# Changes to a minibinder for a Nocardia DUF4254 protein

The target is a DUF4254 domain-containing protein from Nocardia.

Target sequence: MTVQTADGPRSRFLPIEVGGVRPILPDWHELSAALRLQIGDRPGDHLVTQLARALAQLHHTRRAQPERAAEIDRRRGDIVTVIDGWVAKQLAPRHPRDRAAASLGGAVDRMAAAQILADHLLMTAENVAEQRVHVAWSRLAALANEWTDLVREVDARRTRPIERR

Starting minibinder sequence: MSAIEELKEILKKENKIDDSVEFIKEEAKKGMSLEERLELINEVLKKSSPEEQIEFAEKLLEEIRREGDESLDFLIPVIEEKLKRAKEKQ

Folding the sequences together gives this model.
Amino acid sequence: MTVQTADGPRSRFLPIEVGGVRPILPDWHELSAALRLQIGDRPGDHLVTQLARALAQLHHTRRAQPERAAEIDRRRGDIVTVIDGWVAKQLAPRHPRDRAAASLGGAVDRMAAAQILADHLLMTAENVAEQRVHVAWSRLAALANEWTDLVREVDARRTRPIERR
Amino acid sequence: MSAIEELKEILKKENKIDDSVEFIKEEAKKGMSLEERLELINEVLKKSSPEEQIEFAEKLLEEIRREGDESLDFLIPVIEEKLKRAKEKQ
């Protein structure tokens, strides 16, 4: 359930289905909340939402304990693989040779890195860092647009009619 | 005792591979996060020779596929990648 997809008069309810097919990926609002560690810690949360939270925690730890960078990078790679495999599984019944234009797991990982960097810069900001904070938040906005486009692409592929003879 | 600490004790014993597969299956049923499940799998691999890694990965994949356990099927791609890498090291 995403708040963005349910913004009508009942924004606190489950997303409204479009064309009889529910969106299979969280929207930017839900993903952003997970990256800020506000949600994604419950078993009922969407898989990608839970893993986005985990990626943000790993990026936070990587900044705090740089000696663990190799271990953390391996763990991030595993999570990216899970996300990409899950997306591929959702697409396989309709389009077995279809390829994602980009790794969705990689996109989530880049958003997690950008979120944690932005948080760090905000916490440590001085006059010089004000431009760096602005650049960091601008990167988050660009990544949000990319995510929105990727979600639309995945949904379009899932709703595309399969030619059966 | 945390799940990772229990697993570390299992890894000290003779039947570590079979016991680790069973332990991970049981812990996954308890609402453990997917990242935590990955951590358990990686701890087994870290403490295992390439031959043991292959045995573990093959047995875990077999159990996931045999039971149709949706709580673990998300991990199949990463377990397969780890299996491939372990075979390349033999």
């Amino acid at each position: 359930m995403t708040v963005q997809t349910a913004d009508g008069p009942r924004s606190r309810f489950l997303p409204i289905e479009v064309g009889g097919v529910r969106p299979i990926l969280p929207d930017w609002h839900e993903l952003s909340a997970a990256l800020r560690l506000q949600i994604g810690d419950r078993p009922g949360d969407h898989l990608v939402t839970q893993l986005a939270r985990a990626l943000a925690q790993l990026h936070h730890t990587r900044r705090a304990q740089p000696e663990r960078a190799a271990e953390i990078d391996r763990r991030r790679g595993d999570i990216v693989t899970v996300i990409d495999g899950w997306v591929a599984k959702q697409l396989a019944p309709r389009h077995p040779r279809d390829r994602a234009a980009a790794s969705l797991g990689g996109a989530v990982d880049r958003m997690a890195a950008a979120q944690i960097l932005a948080d760090h810069l905000l916490m440590t900001a001085e006059n010089v860092a004000e431009q760096r904070v602005h650049v960091a938040w601008s990167r988050l906005a660009a990544l949000a647009n990319e995510w929105t486009d990727l979600v639309r692409e995945v949904d379009a592929r899932r709703t595309r009619p399969i030619e059966r003879r | 005792m945390s799940a990772i600490e229990e697993l570390k004790e299992i890894l000290k014993k003779e039947n570590k591979i079979d016991d680790s597969v069973e332990f991970i299956k049981e812990e996954a049923k308890k609402g453990m996060s997917l990242e935590e499940r990955l951590e358990l799998i990686n701890e087994v691999l870290k403490k295992s020779s390439p031959e043991e890694q292959i045995e573990f990965a093959e047995k875990l994949l077999e159990e996931i596929r045999r039971e149709g356990d949706e709580s673990l099927d998300f991990l199949i791609p990463v377990i397969e990648e780890k299996l491939k890498r372990a075979k390349e090291k033999q």

Every structure and outcome described here is a computed prediction, not a laboratory measurement.

1. Asn42Met/Pro77Ala is strongly disfavored by the calculation. In the starting binder, Asn42 in helix 3 lies against target Arg74 and hydrogen-bonds to target Asp78, while Pro77 in helix 5 rests on target Gly85. Methionine cannot supply the same hydrogen bond, and alanine offers less surface than proline. The mutant cannot be placed reliably on the target, and either change could be responsible. The starting sequence remains the working design.

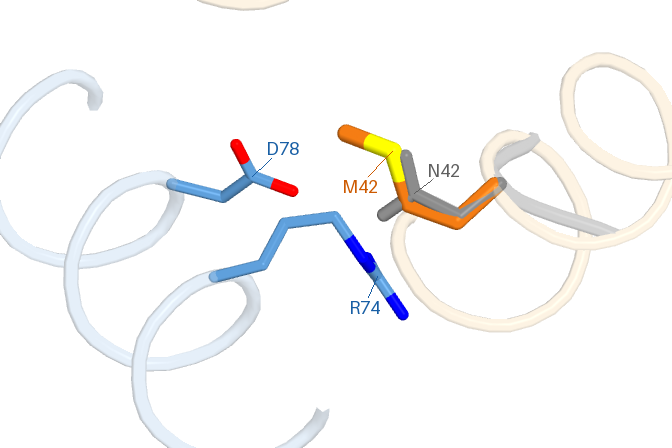
Asn42Met near target Arg74 and Asp78, overlaid on the earlier pose, with the old side chain gray, the new one orange and target residues blue. The close-ups each come from a single predicted structure, whose polar contacts are dashed; the text counts only contacts that most of the models share.

2. Glu35Asp/Gly68Asp has a much higher predicted affinity. In helix 3, the shorter Asp35 keeps the glutamate's contact with target Ala54 and its salt bridge to target Arg75. Loop position 68 has no steady target contact before or after. Binder Leu34 gains a contact with target Gln50, perhaps because the helix seats more closely, but the benefit cannot be assigned to either change alone. Both enter the working design.

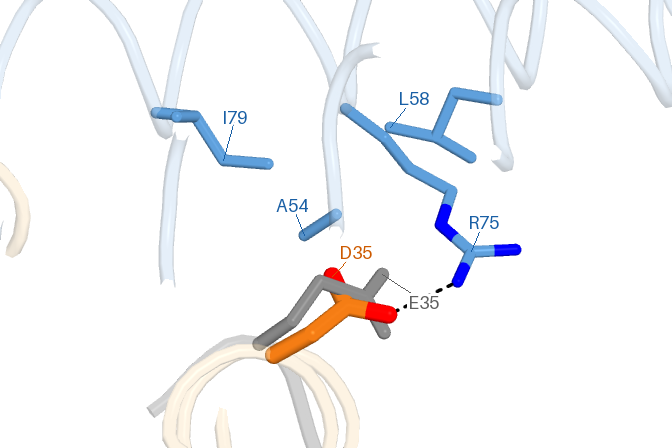
Glu35Asp with target Ala54, Leu58, Arg75 and Ile79.

3. Phe74Arg is predicted to destabilize the complex greatly. The binder's Phe74, in helix 5, covers target Leu47 and Val82, whereas arginine retains only Leu47. Binder Leu34 trades its contacts with target Leu47 and Gln50 for one with Val82. A flexible, charged side chain is probably a poor substitute for an aromatic ring on this nonpolar patch. Phe74 stays.

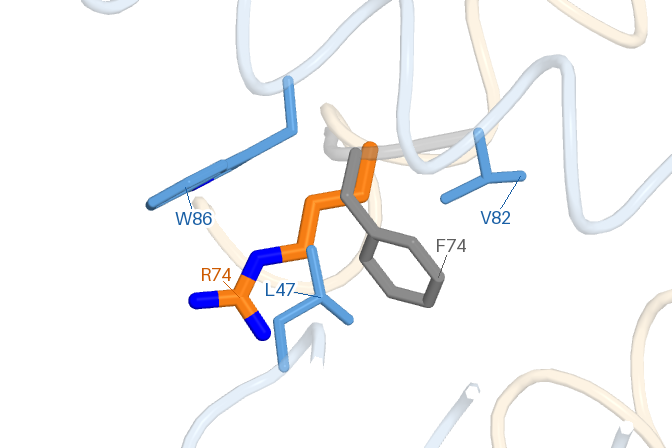
Phe74Arg with target Leu47, Val82 and Trp86.

4. Phe74Gln/Pro77Val is far less likely to bind, by the model. The changes put a polar amide where the ring met target Leu47 and Val82, and a branched side chain where proline met target Gly85. No dependable binding arrangement emerges. Loss of the ring would fit mutant 3, although the valine may also contribute. Neither change is kept.

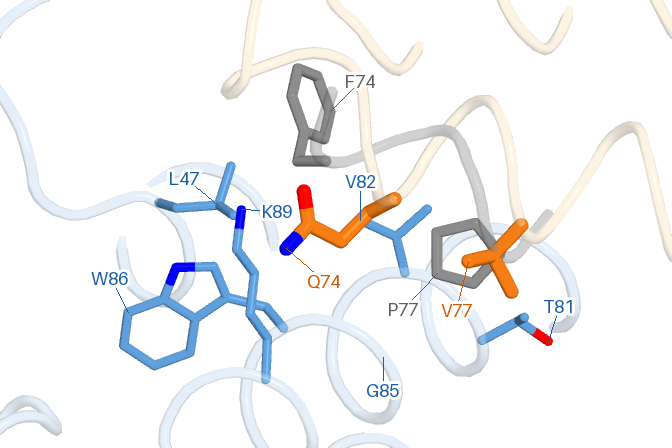
Phe74Gln/Pro77Val with target residues including Leu47, Val82 and Gly85.

5. With Leu34Lys/Glu39Leu, predicted affinity is much lower. In helix 3 of the working design, Leu34 nestles among target Leu47, Gln50 and Leu51, and Glu39 forms a salt bridge with target Arg75. The mutant thus brings a charge to a largely nonpolar site and removes one from an ion pair. Its position on the target is uncertain, and the two effects cannot be separated. Both changes are dropped.

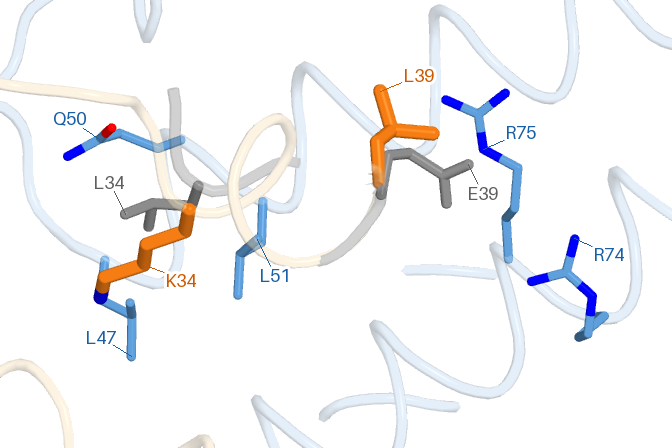
Leu34Lys/Glu39Leu overlaid on the earlier pose, with target Leu47, Gln50, Leu51, Arg74 and Arg75.

6. The calculation strongly disfavors Val78Gln/Glu81Ser. In binder helix 5, Val78 fits against target Asp78, Thr81 and Val82, and Glu81 hydrogen-bonds to target Thr81. Glutamine is longer and more polar than valine, and serine may be too short to preserve the bond. Either could explain why the mutant finds no reliable placement. The working design is unchanged.

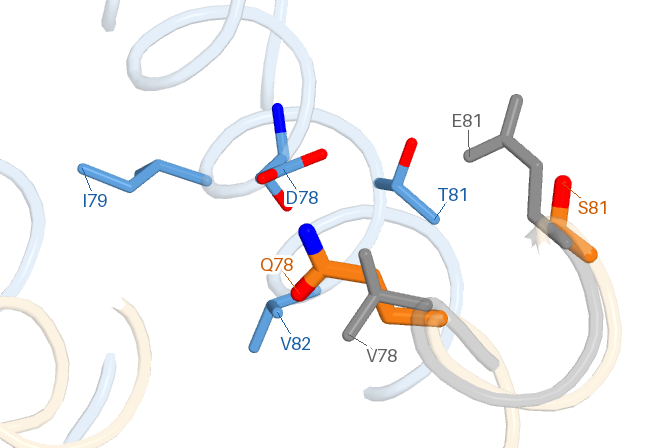
Val78Gln/Glu81Ser overlaid on the earlier pose, with target Asp78, Ile79, Thr81 and Val82.

7. Leu34Phe has a much lower predicted affinity. Leucine contacts target Leu47, Gln50 and Leu51; phenylalanine still touches Leu47 and makes a backbone hydrogen bond to Gln50, but loses Leu51. The binder shifts, and its Pro77 leaves target Gly85. The ring appears too bulky for this site, so that a change in helix 3 disturbs helix 5 as well. Leu34 is retained.

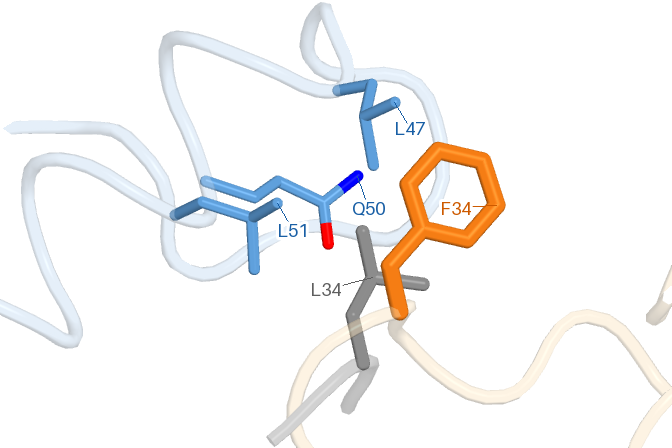
Leu34Phe with target Leu47, Gln50 and Leu51.

8. Pro77His is, by the model, much less likely to bind. The binder's proline sits on target Gly85, where the absence of a side chain lets a compact ring approach the helix backbone. Histidine is larger and more polar and may be unable to reproduce that fit, though the predicted complex is too uncertain to show this. Pro77 stays.

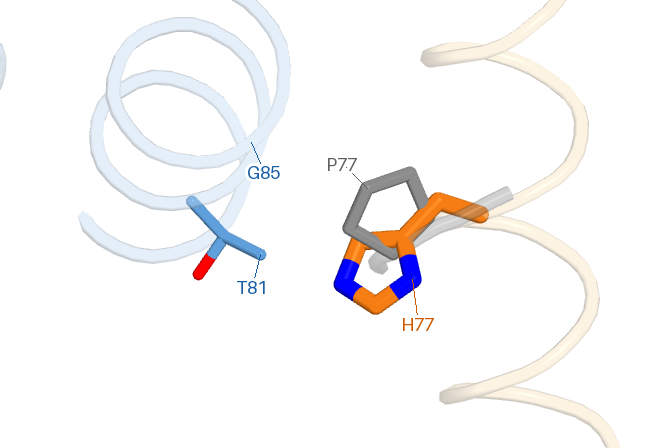
Pro77His with target Thr81 and Gly85.

9. Ser33Pro is favored by the calculation. Position 33 lies in the loop just before binder helix 3, and neither residue makes a steady target contact, so contacts do not explain the gain. Proline restricts the backbone and may steady the start of the helix that carries Leu34 and Asp35. Pro33 joins the working design.

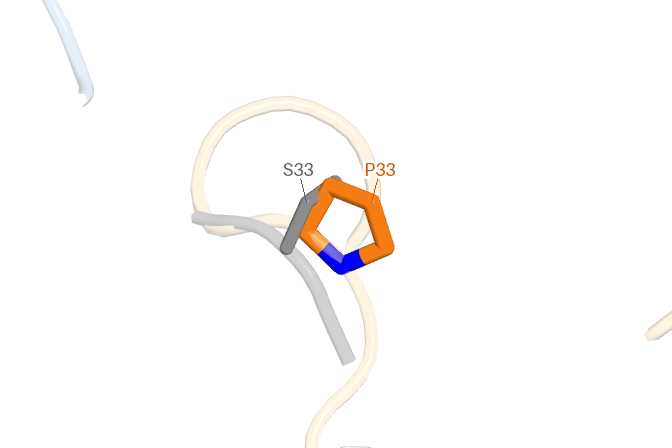
Ser33Pro, with no target residue near enough to be drawn.

10. Pro77Ala, now made alone, is predicted to be strongly destabilizing to the complex. The proline's contact with target Gly85 gives way to a complex with no well-defined arrangement. Since both alanine and histidine fare badly, size alone is an unlikely explanation; the ring's shape or its constraint on the backbone probably matters. This change could account for mutant 1, leaving the effect of Asn42Met unknown. The proline is kept.

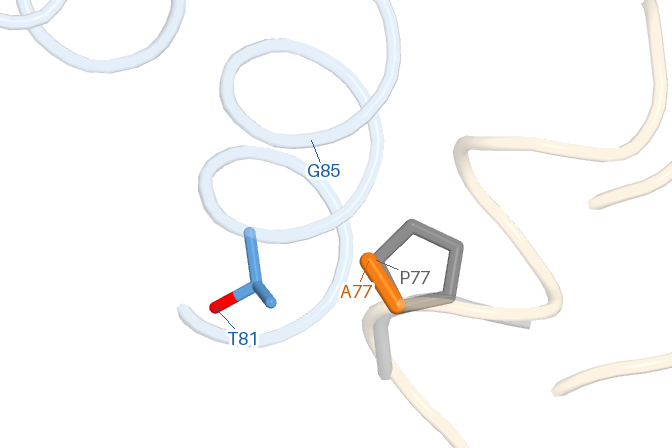
Pro77Ala overlaid on the earlier pose, with target Thr81 and Gly85.

11. Predicted affinity is far lower for Leu38Lys. The binder's Leu38, in helix 3, lies against target Asp78, so a lysine might seem able to form a salt bridge. Instead, the mutant cannot be positioned with confidence. Target Leu51, Ala54, Ile79 and Val82 are also nearby, and burying a charge among them may cost more than an ion pair returns. Leu38 remains.

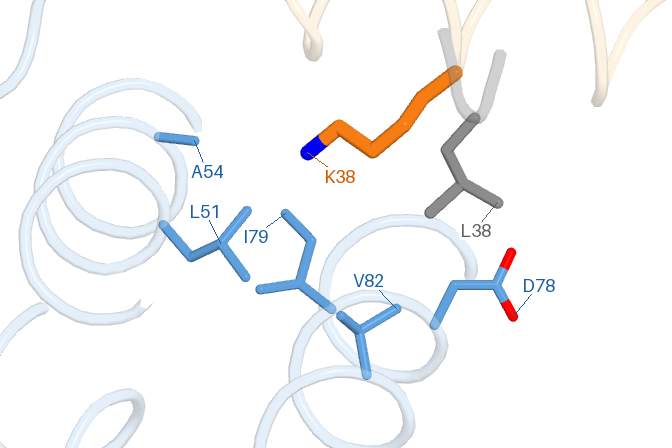
Leu38Lys overlaid on the earlier pose, with target Leu51, Ala54, Asp78, Ile79 and Val82.

12. Asp35Met is heavily disfavored by the calculation. Methionine preserves the aspartate's contact with target Ala54 and adds one with target Ile79, but binder Leu34 loses target Leu47 and binder Phe74 loses target Val82. The added contact seems to come at the expense of the surrounding fit, and methionine has no charge to complement nearby target Arg75. Asp35 stays.

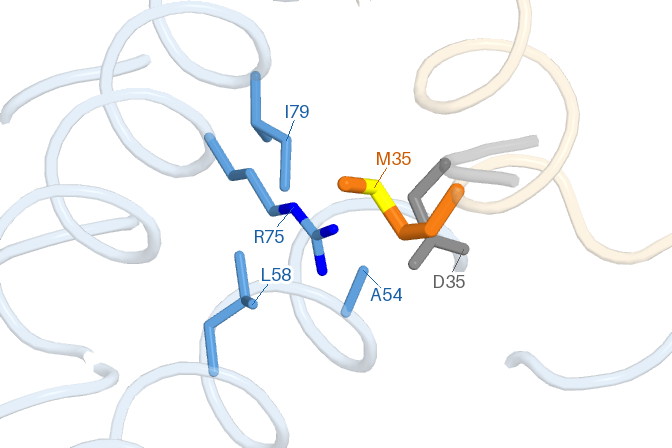
Asp35Met with target Ala54, Leu58, Arg75 and Ile79.

13. Glu39Asp leaves predicted affinity about the same. The binder's glutamate both lies along target Arg75 and forms a salt bridge with it; aspartate keeps only the salt bridge. This suggests that charge matters more than length here. With no clear gain, the working design retains Glu39.

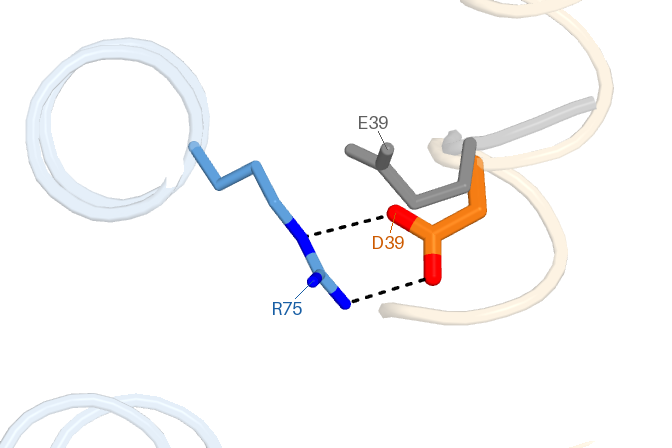
Glu39Asp with target Arg75.

14. Glu39Lys is much less likely to bind, by the model. The salt bridge to target Arg75 disappears, and the lysine only grazes that residue. Like charges now face each other, so this result and mutant 13 together point to a need for an acid at binder position 39. Losing that acid may also have contributed to mutant 5. The change is discarded.

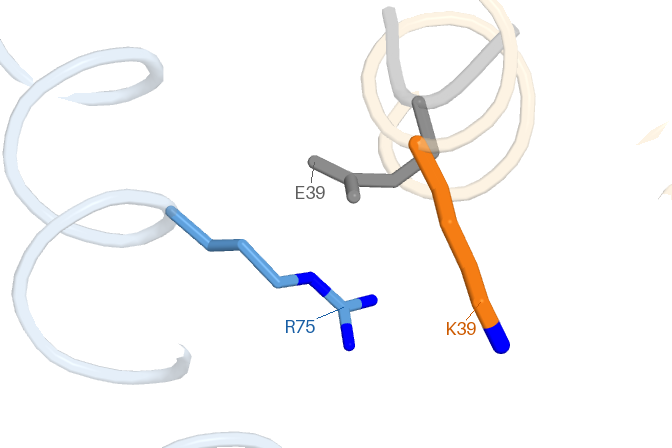
Glu39Lys with target Arg75.

15. Leu34Ala is essentially neutral in the calculation. Alanine gives up the leucine's side-chain contacts with target Leu47, Gln50 and Leu51 and makes a backbone hydrogen bond to Gln50. Compared with mutant 7, this suggests that the site tolerates empty space better than extra bulk. A residue can be well packed without being essential. The working design keeps Leu34.

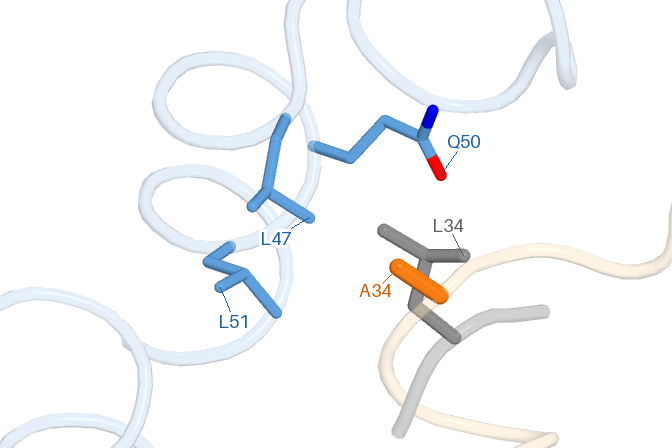
Leu34Ala with target Leu47, Gln50 and Leu51.

16. Lys82Asn is predicted to destabilize the complex severely. The binder's Lys82, in helix 5, forms a salt bridge with target Asp78. Asparagine is shorter and uncharged, and the mutant has no convincing placement on the target. The ion pair is probably important, although asparagine is also a poorer helix former. Lys82 is retained.

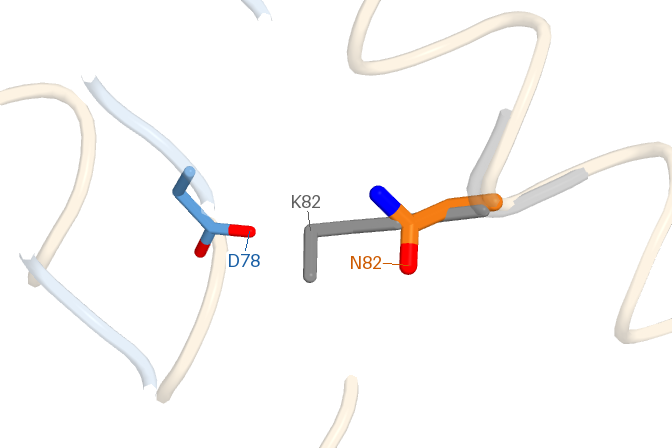
Lys82Asn overlaid on the earlier pose, with target Asp78.

17. Leu75Met has a higher predicted affinity. In binder helix 5, leucine only brushes target Val82, and methionine makes no steady target contact, so the effect is probably indirect. Binder Leu38 switches from target Asp78 to Val82, while binder Val78 loses Val82. Binder Glu39 gains a salt bridge with target Arg74, though it also approaches the like charge of target Glu71. The flexible methionine may let the binder's helices settle differently. Met75 enters the working design.

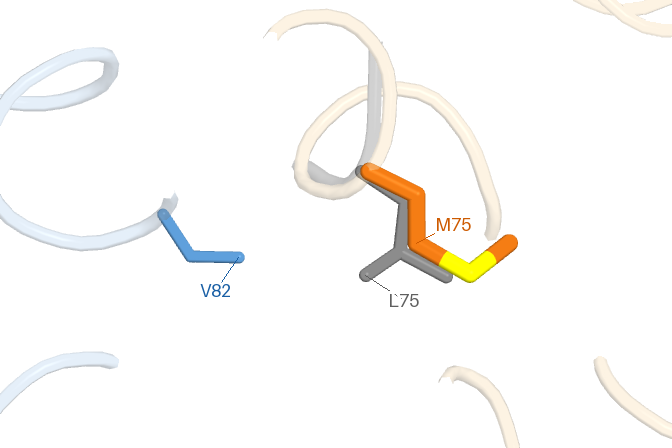
Leu75Met with target Val82.

18. Phe74Pro is strongly disfavored by the calculation. Proline scarcely reaches target Leu47 and Val82, which the aromatic ring covered, and it may also distort helix 5. Binder Leu34 gains target Val82 but loses Gln50, binder Leu38 regains target Asp78, and binder Asp35 loses its salt bridge to target Arg75. As in mutant 3, rearranged neighbors apparently cannot compensate for the ring. Phe74 stays.

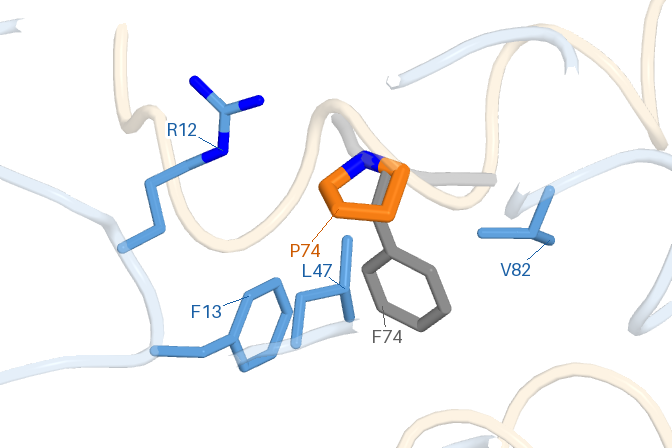
Phe74Pro with target Arg12, Phe13, Leu47 and Val82, the old binder overlaid on the new pose.

The best design is mutant 17, which carries Ser33Pro/Glu35Asp/Gly68Asp/Leu75Met. Its interface is modelled with confidence, and its predicted affinity is much higher than that of the starting binder.

Final sequence: MSAIEELKEILKKENKIDDSVEFIKEEAKKGMPLDERLELINEVLKKSSPEEQIEFAEKLLEEIRREDDESLDFMIPVIEEKLKRAKEKQ

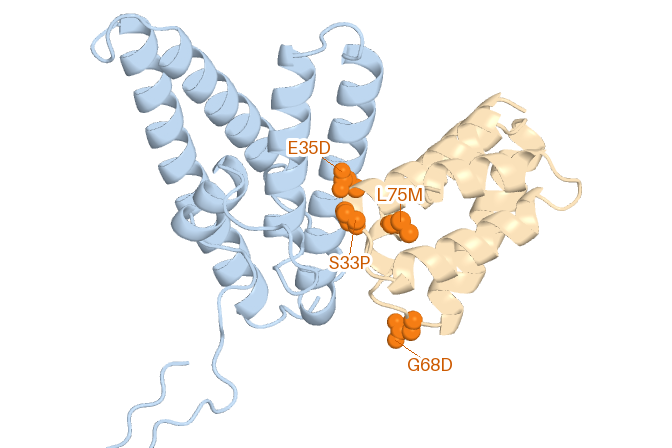
The final complex, with the target pale blue, the binder pale orange and the side chains that differ from the start as orange spheres.

Against this target, the predictions favor a binder whose helices 3 and 5 present closely fitted nonpolar side chains bordered by complementary charges. The nonpolar positions are Phe74 over target Leu47 and Val82, Pro77 against target Gly85, and Leu38 near target Val82. Binder position 34 accepts leucine or alanine. The favored charges are a lysine at 82 for target Asp78 and acids at 35 and 39 for target Arg75, with either aspartate or glutamate serving at 39.

Binder Asn42 meets target Arg74, Val78 and Glu81 meet target Thr81, and Asp73 pairs with target Lys89, but the importance of these residues is not tested individually. Binder Pro33 and Met75 are favored without steady target contacts, and Asp68 is supported only in combination with Asp35.

The predictions disfavor an aromatic ring at binder position 34, methionine at 35, positive charge at 38 or 39, and the tested replacements of Phe74, Pro77 and Lys82.